# Shaping a minibinder for a Rhizorhabdus DUF6362 protein

The target, a DUF6362 domain-containing protein from Rhizorhabdus sp. (possibly just one domain): MITEAEEAMLWLRWLEKDDAQIVWLRANRTPWKKICWEVGLSRPAANRHWQYGIAVITWRLNGRAPSAKRSRRFVVENADRLSRKIVM

The starting minibinder, 90 residues long: MSKLERAIREIEEIMASRPLSATDRSLFRFILSFLRRLLAEEEAGEEERAERIRSILSDPAEWNLPRGMASEGGEEIIARFRAIVEEALA

The two are predicted to dock like this:
């Protein structure tokens, strides 16, 4: 069985360094307080990196790459439509 | 003691010899987990599973993935780990 960390490592190749680092630390269940300390970001800023990283992975798993012309907000907001989201 | 057991011990000693960032520690633990799994599969006689892990550890591209995330000191340590693993698998 592949662990969450092993799966995240496979997908990290799609991400920019800062996004990848935060996604990796979350996959390893690192508390947000420790992540923020290590990367030198506020929790909202660190969370935005994490959300964007997850969104890029979602786009890529649906066979697409986010256009460089699209804002990070656009990429995050439209990830749901690509993944056929199950309503929670 | 097998070459793989010595490699695991050497890596553990390097990890214990200095403070590590959370990123570096998790990357090093991830590498170490592959070696420990390889040892376990070889001891259990699971040859197909062991060969798959050996293939991953022998692929230079698999070692490049953490580079963008590790600290400068961490990158040097990962290069040392790669050398240790290559010797153990030779």
């Amino acid at each position: 069985m592949i662990t969450e960390a092993e799966e995240a490592m496979l997908w990290l190749r799609w991400l920019e360094k800062d996004d990848a680092q935060i996604v990796w630390l979350r996959a390893n269940r690192t508390p947000w307080k420790k992540i923020c300390w290590e990367v030198g970001l506020s929790r909202p800023a660190a969370n935005r990196h994490w959300q964007y990283g997850i969104a890029v992975i979602t786009w890529r798993l649906n066979g697409r790459a986010p256009s460089a012309k699209r804002s990070r907000r656009f990429v995050v907001e439209n990830a749901d439509r690509l993944s056929r989201k199950i309503v929670m | 003691m097998s070459k793989l057991e010595r490699a695991i011990r050497e890596i553990e000693e390097i990890m214990a010899s200095r403070p590590l960032s959370a990123t570096d520690r998790s990357l090093f633990r991830f590498i170490l987990s592959f070696l420990r799994r390889l040892l376990a599969e070889e001891e259990a006689g699971e040859e197909e599973r062991a060969e798959r892990i050996r293939s991953i550890l022998s692929d230079p591209a698999e070692w490049n993935l953490p580079r963008g995330m590790a600290s400068e000191g961490g990158e040097e340590i990962i290069a040392r780990f790669r050398a240790i693993v290559e010797e153990a698998l030779a």

The site is mostly helical. Target residues M9, L12, A20 and W24 offer hydrophobic surface, while E6, R13, K34 and E38 supply charges. The binder meets them with its second helix and a loop.

Every structure and binding outcome here is computed, not measured. Each mutant is made from the template, the best binder so far, and compared with it. Residues belong to the binder unless marked as the target's.

## The loop and second helix

Problem: What happens with A to D at position 61, L to Y at 65 and G to D at 68?

Solution: A large predicted loss. L65 lies against target M9, so a bulkier, more polar tyrosine may fit poorly. The mutant has no reliable pose, however, and no single substitution can be blamed.

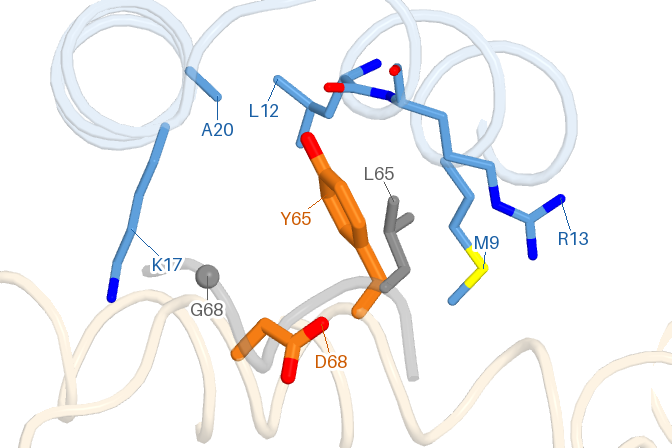
L to Y at position 65 and G to D at 68 (old side chains gray, new orange), with target M9, R13 and K17 in blue. Only one of the repeated predictions is pictured each time, with dashes for its possible hydrogen bonds; the description keeps to bonds found in a majority of the models.

Problem: What about A to E at position 22 and L to F at 27?

Solution: The prediction is essentially level, so the template stays. E22 keeps alanine's contacts with target K34 and E38. F27 reaches target M9 as well as W24, but S26 loses its hydrogen bond to that tryptophan, perhaps cancelling any benefit.

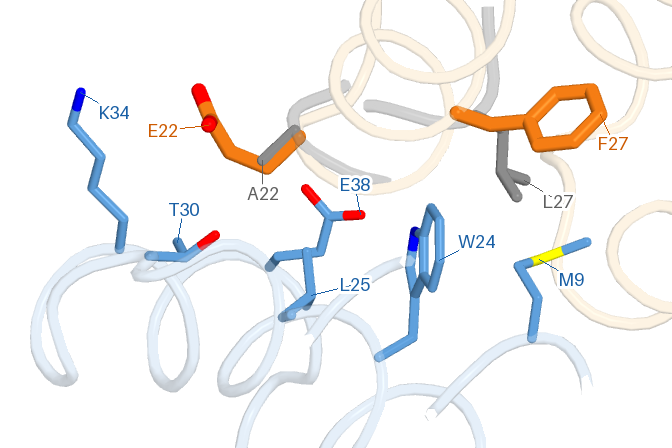
A to E at position 22 and L to F at 27, with target M9, W24, K34 and E38.

Problem: How does M to I at position 69 fare?

Solution: It comes out behind in the prediction. M69 nestles among target L12, A20, Q21 and W24. Shorter, branched isoleucine may lack the reach, though its placement is uncertain.

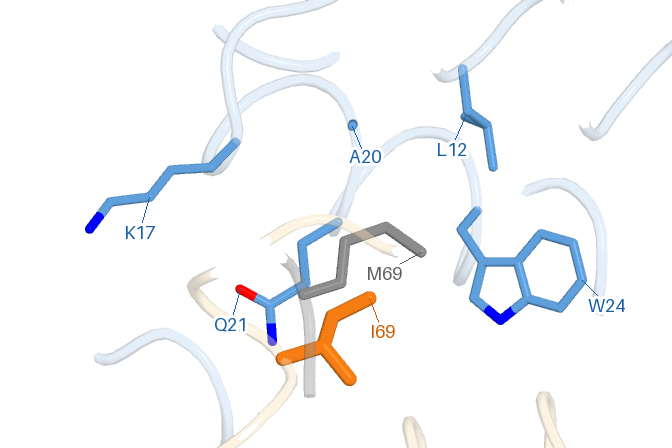
M to I at position 69, with target L12, A20, Q21 and W24.

Problem: And L to I at position 27?

Solution: A predicted loss. L27 rests on target W24, and moving its branch toward the backbone may spoil that fit. No dependable pose confirms this.

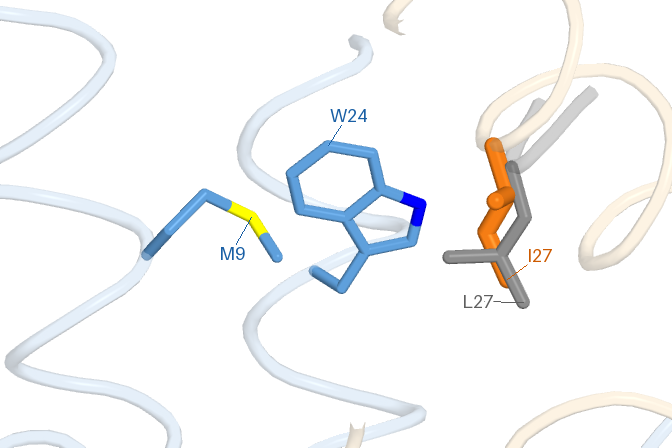
L to I at position 27, with target M9 and W24.

Problem: What follows from S to T at position 21 and A to E at 22?

Solution: A large predicted gain, and both enter the template. Position 21 still only grazes target E38, position 22 keeps its contacts, and F34 newly meets target E6. Glutamate may complement target K34's charge, and threonine may steady the start of the helix, but neither is tested alone.

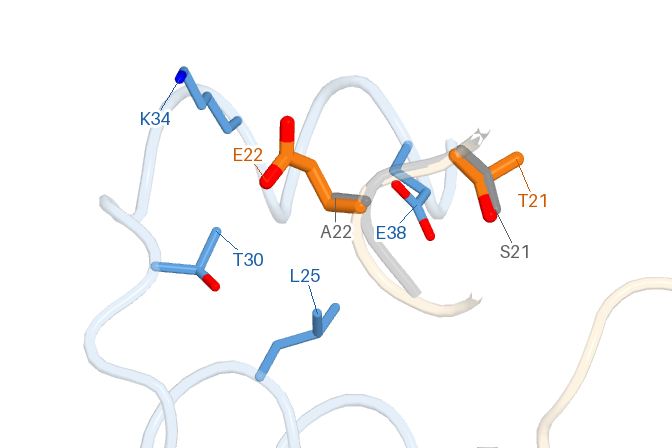
S to T at position 21 and A to E at 22, with target K34 and E38.

## Around target E6

Problem: What does F to M at position 30 do?

Solution: The mutant falls far behind in the prediction. From the second helix, F30 spans target A5, E6, M9 and W24. Methionine loses the glutamate contact, suggesting that this surface suits a broad, rigid ring.

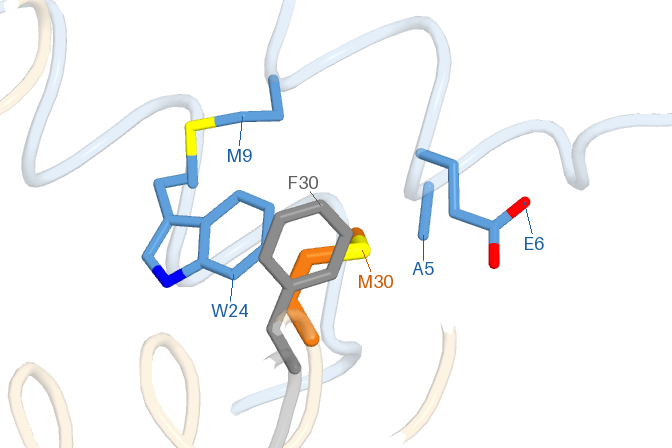
F to M at position 30, with target A5, E6, M9 and W24.

Problem: How about I to R at position 56?

Solution: It comes out ahead in the prediction and joins the template. Isoleucine, on the third helix, has no lasting target contact, whereas long, positive arginine forms a salt bridge with target E6. The loop also engages: N64 hydrogen-bonds to target M9's backbone and leans on target R13, while P66 meets target K17.

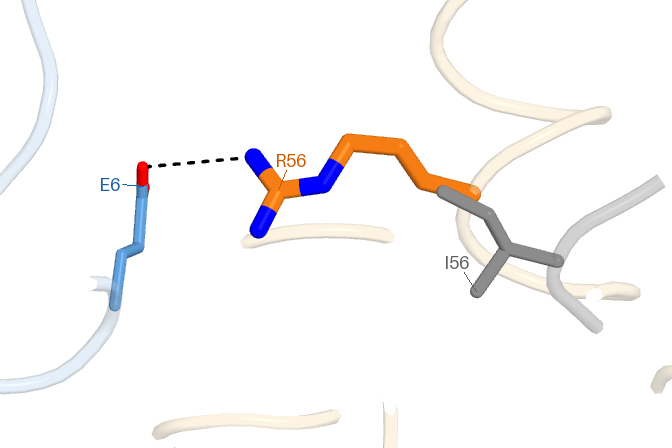
I to R at position 56, with target E6.

## The loop and its neighbours

Problem: What comes of F to R at position 34, P to I at 66 and M to F at 69?

Solution: A large predicted loss. The binder docks differently: R34 hydrogen-bonds to target E6's backbone, I66 abandons proline's site on target L12, K17 and A20, and F69 shifts toward target W11, V23, I54 and I57. The rearrangement obscures each substitution's share.

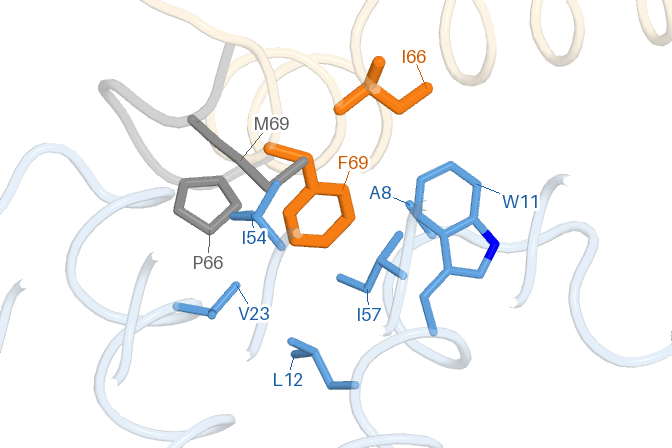
M to F at position 69 and P to I at 66, with target W11, L12 and V23, the old binder overlaid on the new pose.

Problem: How does L to I at position 65 fare?

Solution: It comes out behind in the prediction. Isoleucine sits against target M9, which leucine now only brushes, but N64 loses its contacts with target M9 and R13. That cost may outweigh the closer packing here.

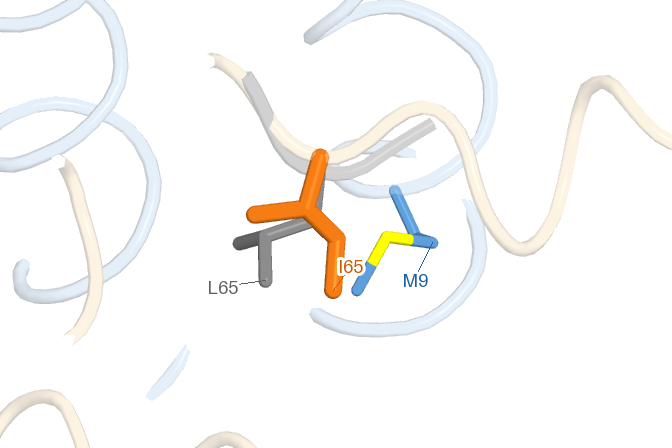
L to I at position 65, with target M9.

Problem: What about E to A at position 62 and M to F at 69?

Solution: The predicted loss is large. Position 62 stays peripheral, and F69 keeps methionine's partners. Damage may lie elsewhere, as R56's salt bridge, N64's hydrogen bond and E22's contact with target K34 disappear.

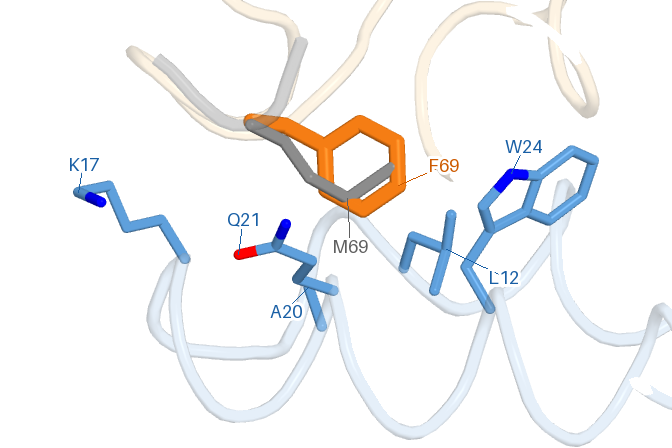
M to F at position 69, with target L12, A20, Q21 and W24.

Problem: What if we combine F to R at position 34, E to A at 62 and P to I at 66?

Solution: This mutant lands far behind in the prediction. It replaces F34's ring against target E6 and the loop's rigid proline. Either could matter, but there is no trustworthy pose to inspect.

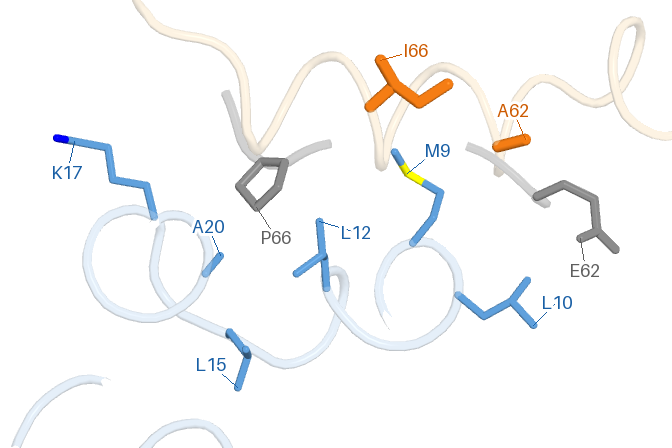
P to I at position 66 and E to A at 62, overlaid on the earlier pose, with target M9, L12 and K17.

## The start of the second helix, paired with the loop

Problem: What happens with E to R at position 22, N to D at 64 and L to N at 65?

Solution: A large predicted loss. R22 puts positive charge beside target K34, probably causing repulsion. D64 forms a salt bridge with target R13 but lacks asparagine's hydrogen bond to target M9, while N65 makes no consistent contact.

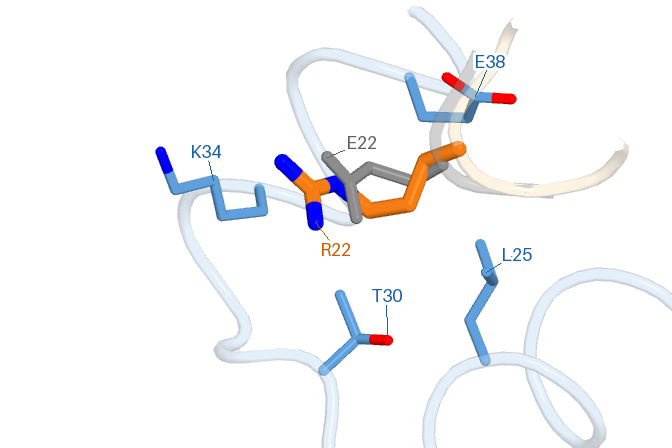
E to R at position 22, with target T30, K34 and E38.

Problem: And E to Q at position 22, E to D at 62 and R to F at 67?

Solution: The prediction puts it far behind. Q22 keeps glutamate's contacts without its charge, D62 stays marginal, and F67 loses arginine's faint touch on target K17. R56's salt bridge and N64's contacts vanish, which may matter more.

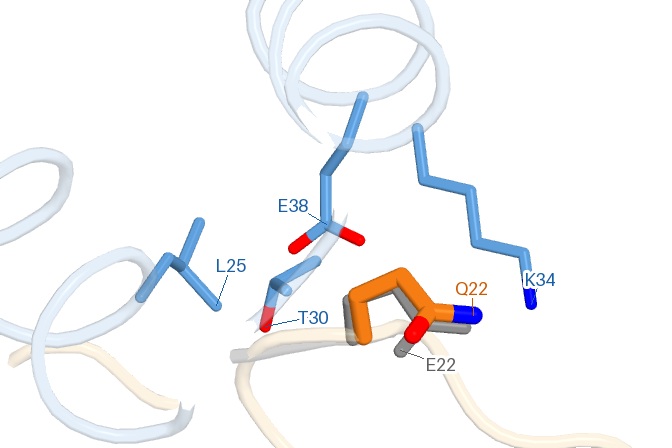
E to Q at position 22, with target T30, K34 and E38.

Problem: What about T to S at position 23, E to R at 62 and N to D at 64?

Solution: The result is a large predicted loss. T23 hydrogen-bonds to target Q21 and E38 and packs against the former. Serine keeps the hydroxyl but lacks the methyl group. With the pose uncertain, the cause remains open.

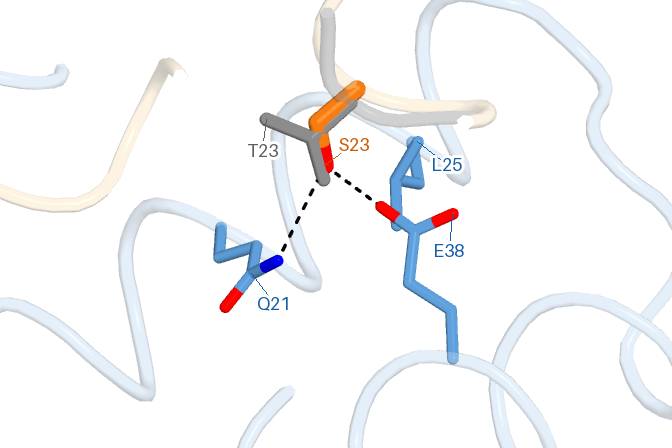
T to S at position 23, with target Q21 and E38.

## Across target M9, R13 and W24

Problem: What does E to A at position 62 do alone?

Solution: It brings a predicted loss. E62 only skims target M9 and L10, yet replacing it costs N64's contacts and P66's contact with target K17. Glutamate may help shape the loop.

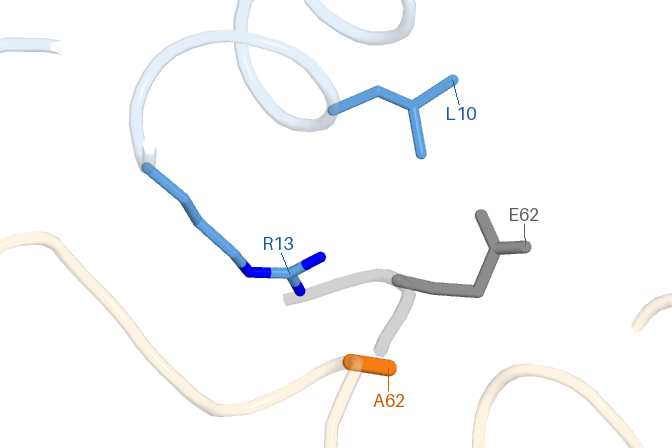
E to A at position 62, with target L10 and R13.

Problem: How do S to T at position 26 and L to F at 27 fare?

Solution: They come out behind in the prediction. T26 keeps the hydrogen bond to target W24 and F27 adds target M9, but N64 disengages. The extra bulk may displace the loop.

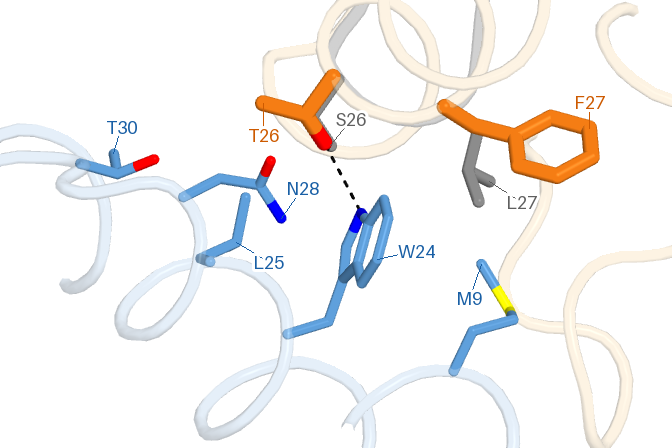
S to T at position 26 and L to F at 27, with target M9, W24 and N28.

Problem: What about M to F at position 69 by itself?

Solution: A large predicted loss. The ring touches the same target residues as methionine, but R56's salt bridge and N64's contacts go. Since isoleucine also loses, a flexible, unbranched chain seems to fit best.

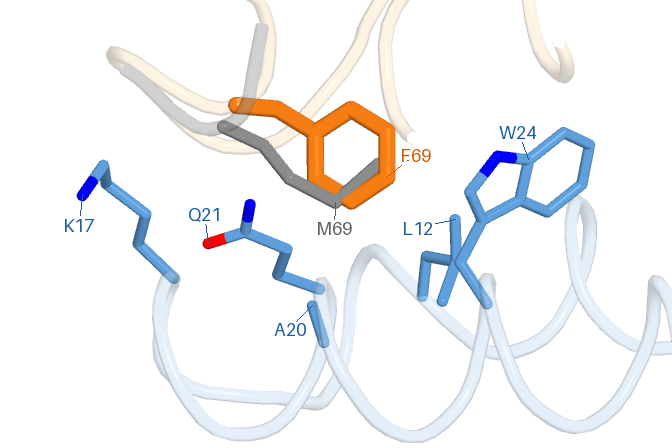
M to F at position 69, with target L12, A20, Q21 and W24.

Problem: What follows from E to Q at position 62 and N to R at 64?

Solution: The pair falls far behind in the prediction. Q62 remains peripheral, R64 loses asparagine's contacts, and R56's salt bridge breaks. Target R13 may repel the new arginine.

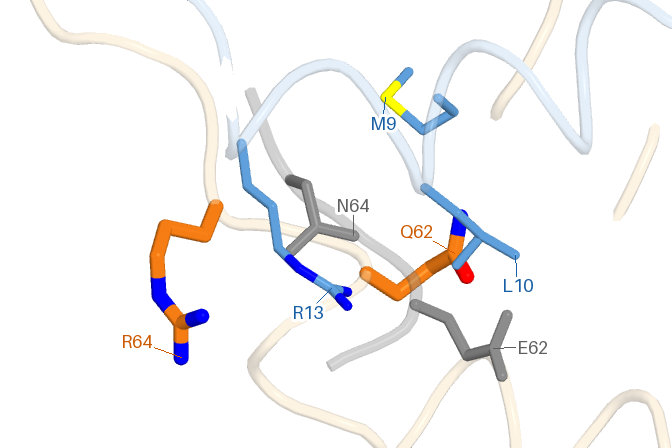
E to Q at position 62 and N to R at 64, with target M9, L10 and R13.

Problem: What happens with K to R at position 3, L to K at 39 and L to I at 65?

Solution: A predicted gain, and all three enter the template. I65 presses on target M9, as it does when it loses alone, but now N64 keeps its contacts. Positions 3 and 39 make no lasting target contact before or after, so their apparent help is unexplained.

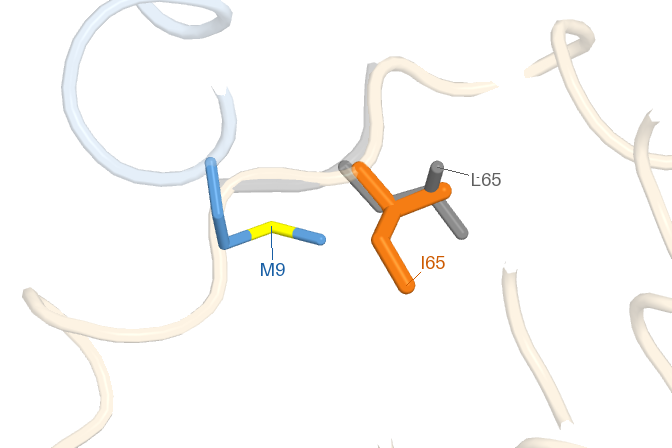
L to I at position 65, with target M9.

## The whole interface

The best design carries R3, T21, E22, K39, R56 and I65, and comes out far ahead of the start in the prediction: MSRLERAIREIEEIMASRPLTETDRSLFRFILSFLRRLKAEEEAGEEERAERIRSRLSDPAEWNIPRGMASEGGEEIIARFRAIVEEALA

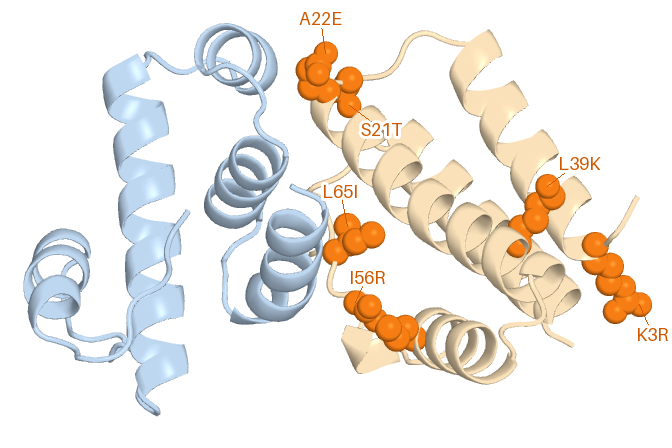
The final complex, with the target pale blue, the binder pale orange and changed side chains as orange spheres.

The predictions favor closely fitted hydrophobic side chains: aromatic F30 across target M9 and W24, leucine at 27, and flexible M69 among target L12, A20, Q21 and W24. F34, P66 and I65 extend this packing, though I65 is favored only alongside R3 and K39.

Around them, the predictions favor complementary polar groups. R37 and R56 pair with target E6, and acidic E22 sits by target K34. Small hydroxyl side chains supply hydrogen bonds, T23 to target Q21 and E38 and S26 to target W24, while N64 reaches target M9's backbone.

They discourage branching or a ring at 69, isoleucine at 27, methionine at 30, alanine at 62 and, less certainly, positive charge at 22 or 64. Check the whole interface after each substitution, because many predicted losses keep their local contacts while R56 or N64 lets go.